Editing a minibinder against the LytTR domain of an alginate regulator

The binder covered a surface of loops, short strands and one arginine-rich helix on the HTH LytTR-type domain of the positive alginate biosynthesis regulatory protein from Pseudomonas aeruginosa. Positive charges lay among patches suited to nonpolar side chains.

Target sequence: ISARTRKGIELIPLEEVIFFIADHKYVTLRHAQGEVLLDEPLKALEDEFGERFVRIHRNALVARERIERLQRTPLGHFQLYLKGLDGDALTVSRRHVAGVRRLMHQ

Starting binder, 91 residues: SMAYYQMLADLLMVADKNEELLKDKKFKKEYDKFADEYDDALFKKDEKAIEKTIKKHEKVIKKALKNPKVRKAIDAIANGEDIEKVLKKLQ

The binder's first helix ran past target Arg72, Leu75 and Gly76 to Arg94. Its third helix brought acidic side chains to target Arg58, Arg94 and Arg95, and nonpolar ones to His57 and His77. All structures and changes in binding described here were computed, not measured. Each variant was built on and compared with the best design so far, called the template.

1. The first variant combined M2I and D39E. Binder Met2, in the first helix, had rested on target Leu75, while Asp39, in the third, had touched target His57 and Ser93 and formed a salt bridge with Arg94. Together, the edits improved predicted binding, and both entered the template. Ile2 only grazed Leu75. Glu39 kept the aspartate's contacts, and also lay against Arg94 and hydrogen-bonded to its backbone. The longer reach of glutamate may explain the gain, although neither edit was tested alone.

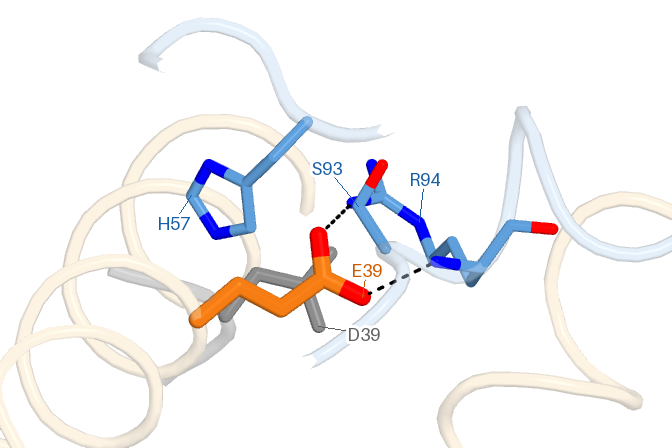
D39E beside target His57, Ser93 and Arg94, with the old side chain gray, the new one orange and target residues blue. Only one of the repeated predictions is pictured each time, with dashes for its possible hydrogen bonds; the text counts only contacts that most of the models share.

2. F43L changed a third-helix phenylalanine that had sat against target Ile21, His57, Asn59, Ala60 and Leu90. This variant was predicted to bind better, and it became the template. Leucine touched the same residues, while nearby binder Asp36, Tyr38 and Leu42 gained contacts with target Arg58, His77 and Thr91, respectively. A smaller nonpolar side chain probably let the helix settle more snugly.

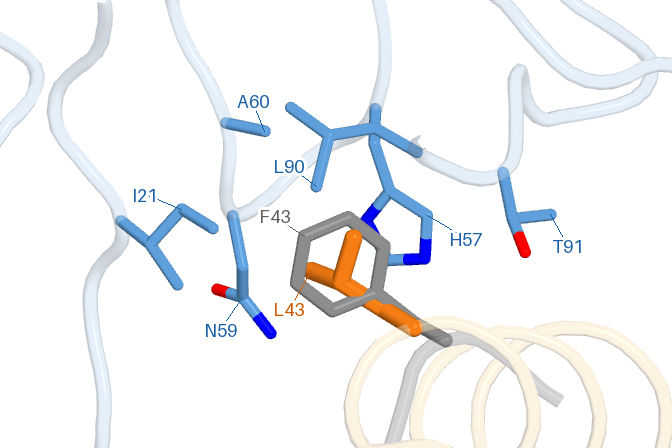
F43L among target Ile21, His57, Asn59, Ala60, Leu90 and Thr91.

3. Q6W and A9Y put aromatic rings on the first helix. Binder Gln6 had touched target Leu75 and hydrogen-bonded to the Pro74 backbone, and Ala9 had lain against target Gly76 and His77. The binder carrying both roughly matched the template in predicted binding, so neither was kept. It shifted position, with Trp6 reaching target Arg72 and Tyr9 reaching Phe78 and Arg94. Losses elsewhere, including binder Met13's contact with Phe78, may have cancelled these gains.

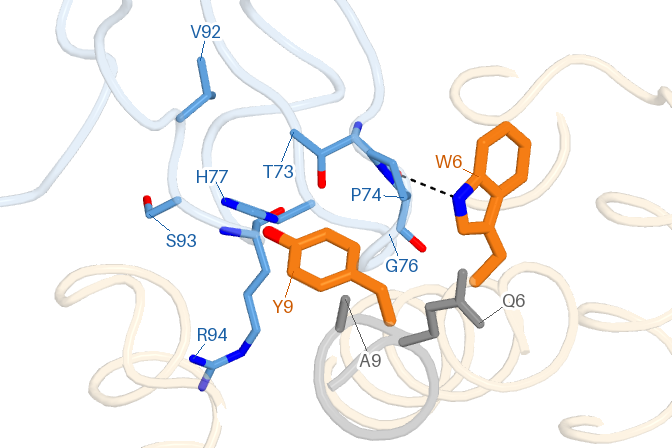
A9Y and Q6W with target Thr73, Pro74, Gly76, His77 and Arg94.

4. L42Y and L43N replaced adjacent binder leucines. Leu42 had contacted target His77 and Thr91, and Leu43 had covered the patch around target Ala60 and Leu90. Carrying these edits, the design was expected to be a far weaker binder than the template. Tyr42 retained only His77, and Asn43 only target His57. Polar asparagine probably suited the largely nonpolar patch poorly, though the tyrosine may have shared the blame.

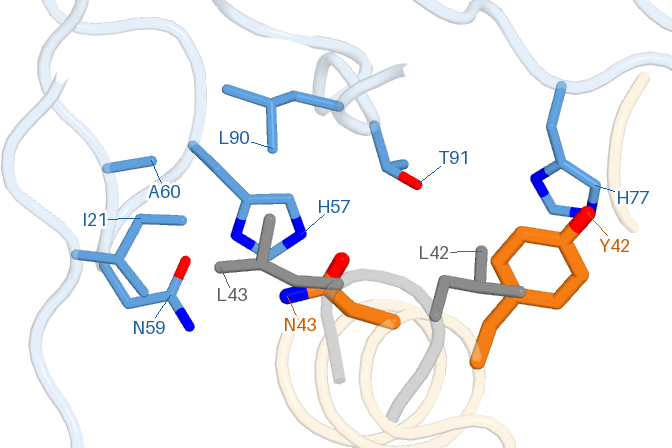
L43N and L42Y with target Ile21, His57, Ala60, His77, Leu90 and Thr91.

5. I2L came with D40Y. Binder Ile2 had touched target Leu75 in the current template, and Asp40 had made a salt bridge to target Arg58 and a hydrogen bond to Asn59. When introduced, the pair had essentially no effect on predicted binding and was dropped. Leu2 still met Leu75. Tyr40 gave up the salt bridge but leaned on Asn59 and hydrogen-bonded to target Asp23, while binder Asp36 paired with Arg58, perhaps compensating.

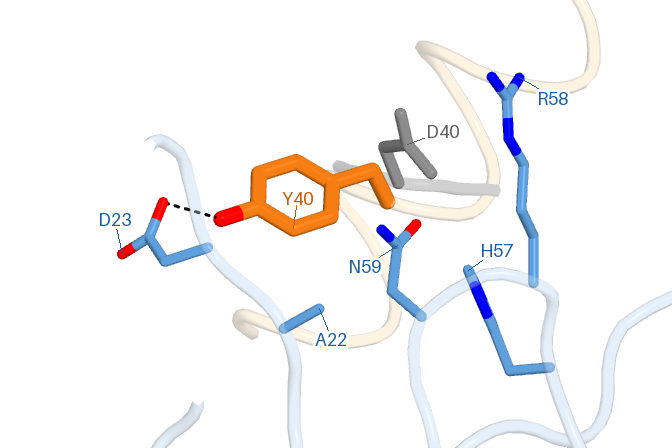
D40Y near target Asp23, His57, Arg58 and Asn59.

6. D36Q and Y38N altered the third helix, where Asp36 had touched target Arg58 and paired with Arg94, and Tyr38 had rested against target His77. The prediction for this variant was weaker binding. Gln36 stayed against Arg58 but had no charge for the salt bridge, and the short Asn38 scarcely reached His77. Either loss could have accounted for the decline.

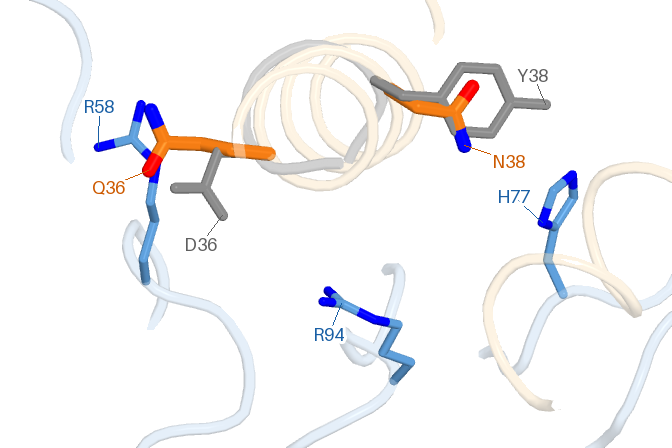
D36Q and Y38N with target Arg58, His77 and Arg94.

7. D10Q and A35D removed one acid and added another. Binder Asp10 had formed a salt bridge with target Arg72, and Ala35 had sat against target Arg94. The binder carrying them fell far short of the template in predicted binding. It could not be placed reliably on the target, so its contacts were unknown. Losing the salt bridge or crowding a carboxylate into an alanine's space were both plausible causes.

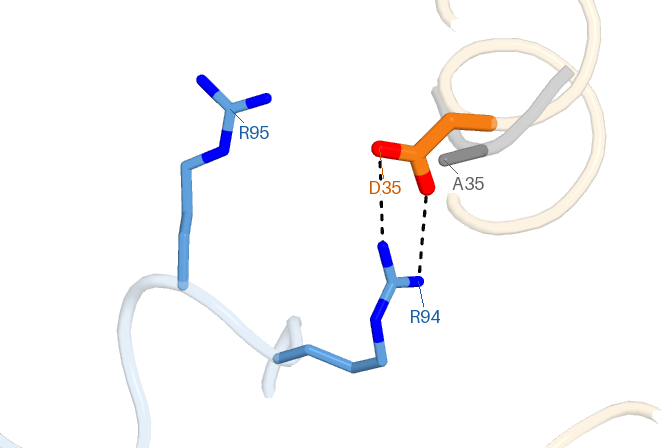
A35D beside target Arg94 and Arg95.

8. I2S was paired with D75N. Binder Ile2 had touched target Leu75, whereas binder Asp75, in the fifth helix, had made no lasting contact. With these edits, the design was expected to bind about as well as the template, which stayed in place. Ser2 only brushed Leu75, and Asn75 found no steady partner, suggesting that a nonpolar side chain at position 2 contributed little.

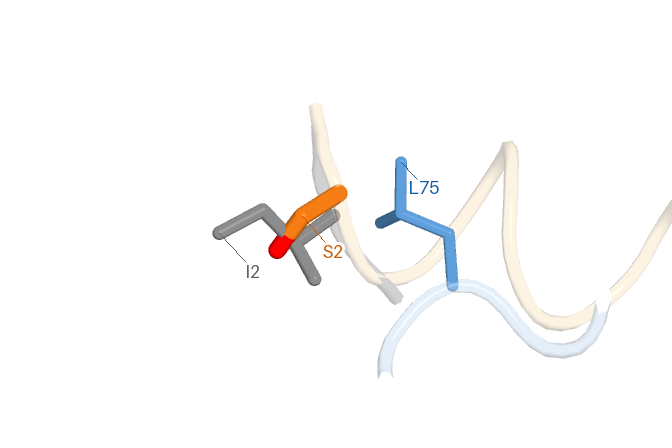
I2S beside target Leu75.

9. D32E lengthened a third-helix acid that had formed salt bridges with target Arg94 and Arg95. In this binder, the edit left predicted binding about the same and was not retained. Glu32 paired with Arg95 alone. Other binder acids already surrounded Arg94, which may have made this particular bridge dispensable.

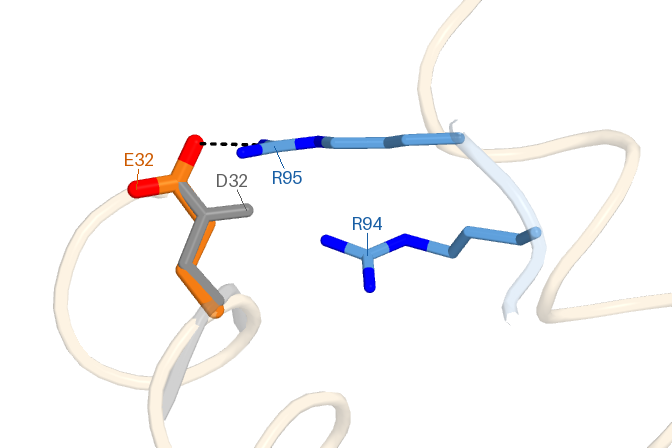
D32E with target Arg94 and Arg95.

10. A9L and Y38L changed binder residues that had both contacted target His77, with Ala9 also touching Gly76. For this variant, the computed result was far worse binding. No dependable bound arrangement emerged, so contacts could not explain it. Branched Leu9 might have crowded the target loop, but a larger tyrosine had been accommodated there in variant 3, and losing the Tyr38 ring was another candidate.

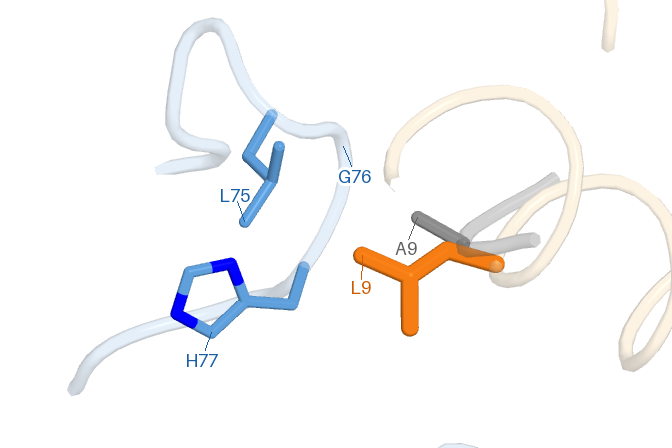
A9L near target Leu75, Gly76 and His77.

11. L43D and K44E placed acids at the end of the third helix. Binder Leu43 had covered the patch around target Ala60 and Leu90, and Lys44 had paired with target Asp23. The resulting binder was predicted to underperform the template by a wide margin. It moved on the target, Asp43 left the patch for target Thr91, and Glu44 had no stable partner. The cost of burying a charge and repulsion from Asp23 may both have contributed.

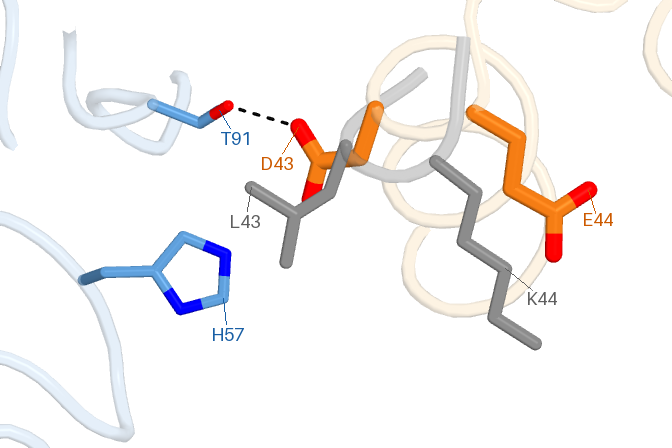
L43D and K44E with target His57 and Thr91, the old binder overlaid on the new pose.

12. K44N and K45I replaced two binder lysines. Lys44 had bridged to target Asp23, and Lys45, in the following loop, had hydrogen-bonded to the backbone of target Ala89. Carrying both, the design was modelled as a slightly weaker binder than the template. Neither new residue held a steady contact. The small penalty suggested that these polar links at the rim offered only modest help.

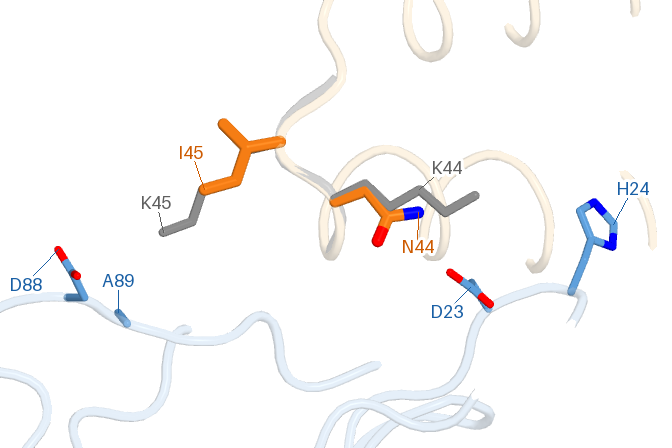
K44N and K45I near target Asp23, His24, Asp88 and Ala89.

13. Q6W was next made alone, replacing the binder glutamine that had touched target Leu75 and hydrogen-bonded to the Pro74 backbone. Introduced by itself, it impaired predicted binding. Trp6 spread over target Arg72, Pro74, Leu75 and Gly76, and its backbone bonded to that of Leu75, but the bond to Pro74 disappeared. The contacts did not clearly explain the decline, since the tryptophan touched more of the target.

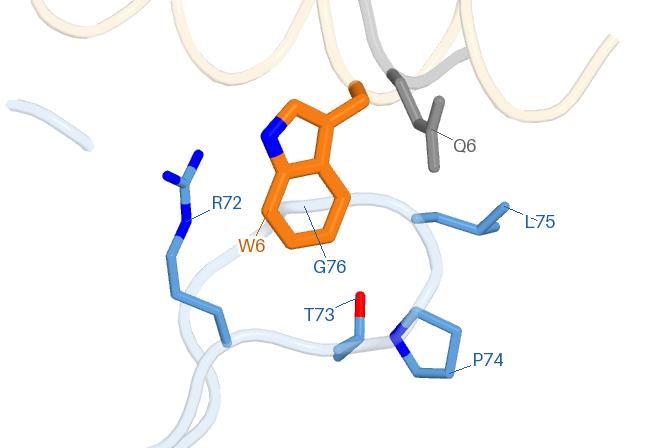
Q6W along target Arg72, Thr73, Pro74, Leu75 and Gly76.

14. K28R and Y38L both lay in the third helix. Binder Lys28 had sat near the similarly charged target Arg95, and Tyr38 against target His77. This variant came out far worse in predicted binding. Arg28 brought positive charge close to target Arg94 as well as Arg95, and Leu38 lost hold of His77. Repulsion may have mattered, but every variant lacking Tyr38 had fared worse, hinting at a role for its ring without isolating it.

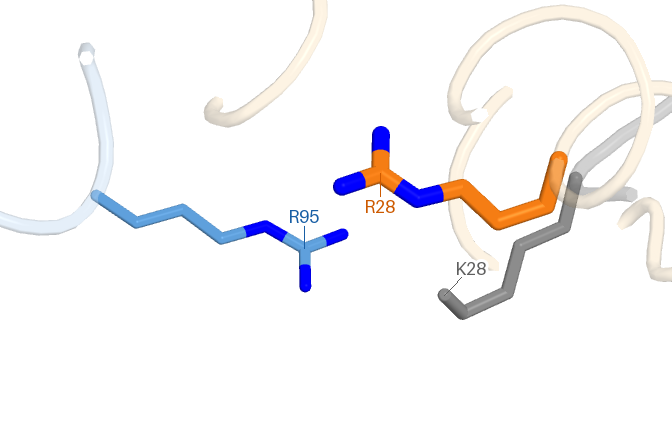
K28R beside target Arg95.

15. Y5I was combined with L43M. Binder Tyr5, in the first helix, had only skimmed target Leu75, and Leu43 had touched target Ile21, His57, Asn59, Ala60 and Leu90. The binder carrying these edits outperformed the template in predicted binding and replaced it. Ile5 settled against Leu75, Met43 lay on target His57, Leu90 and Thr91, and binder Tyr38 gained a hydrogen bond to target His77. Closer nonpolar contact at position 5, the flexibility of methionine, or both may have helped.

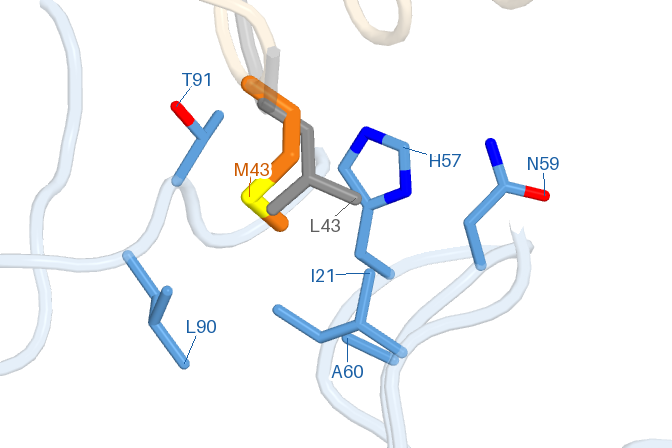
L43M among target Ile21, His57, Asn59, Ala60, Leu90 and Thr91.

16. A35W replaced the third-helix alanine that had sat against target Arg94. Carrying it, the design was expected to be a much weaker binder than the template. No trustworthy model of the complex resulted. Together with variant 7, this suggested that the space beside Arg94 admitted little more than a methyl group.

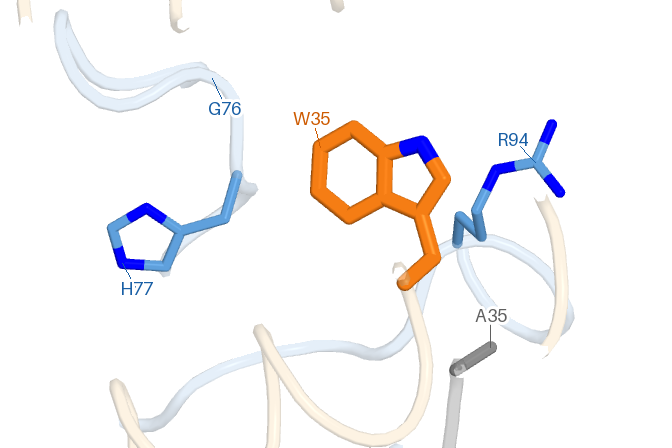
A35W with target Gly76, His77 and Arg94.

17. Q6W was paired with A9S. Binder Gln6 had contacted target Pro74 and Leu75, and Ala9 target Gly76 and His77. When introduced together, the edits greatly impaired predicted binding. Trp6 touched only Leu75, and Ser9 kept the alanine's partners, while binder Ile5 lost Leu75 and Met13 lost target Phe78 and Val97. The first helix probably sat less well, though serine's share was uncertain because Q6W alone had already hurt an earlier template.

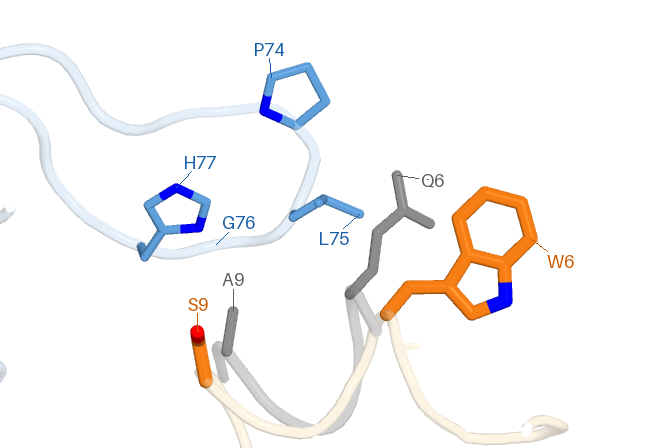
A9S and Q6W with target Pro74, Leu75, Gly76 and His77.

The best design was variant 15, which differed from the start by M2I, Y5I, D39E and F43M, the last reached by way of leucine. It was predicted to bind far better than the starting binder, and its interface was modelled with confidence.

Final sequence: SIAYIQMLADLLMVADKNEELLKDKKFKKEYDKFADEYEDALMKKDEKAIEKTIKKHEKVIKKALKNPKVRKAIDAIANGEDIEKVLKKLQ

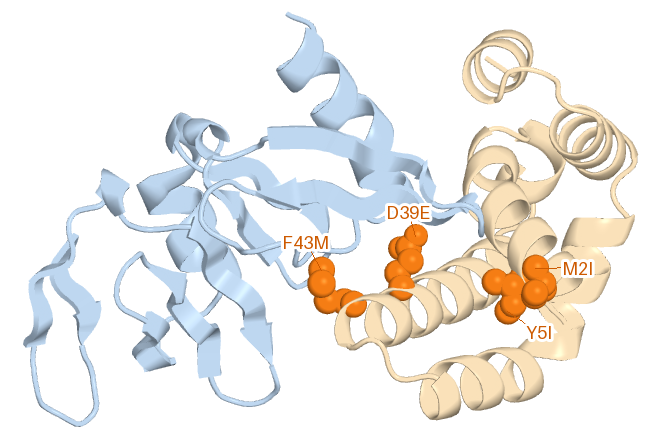
The whole final complex, with the target pale blue, the binder pale orange and side chains that differ from the start as orange spheres.

The predictions favored a binder that met the target's arginines with acids. Target Arg94 was the hub, paired with binder Asp16, Asp32, Asp36 and Glu39 and flanked by Leu12, Met13 and a small Ala35. Binder Asp10, Asp40 and Glu84 met target Arg72, Arg58 and Arg101, respectively, although position 40 tolerated tyrosine. Binder Lys44 supplied a positive partner for target Asp23.

Between these charges, the predictions favored well-fitted side chains: leucine or methionine at binder position 43, Leu42 and aromatic Tyr38 against target His77, and Ile5, Gln6 and Ala9 along the target loop around Leu75. Binder position 2 was permissive. They disfavored tryptophan at 35, and at 6 except alongside Tyr9. On the less certain evidence of paired edits, they also argued against polar residues at 43, an acid at 35, removal of Tyr38 or Asp10, and positive charge closer to target Arg94.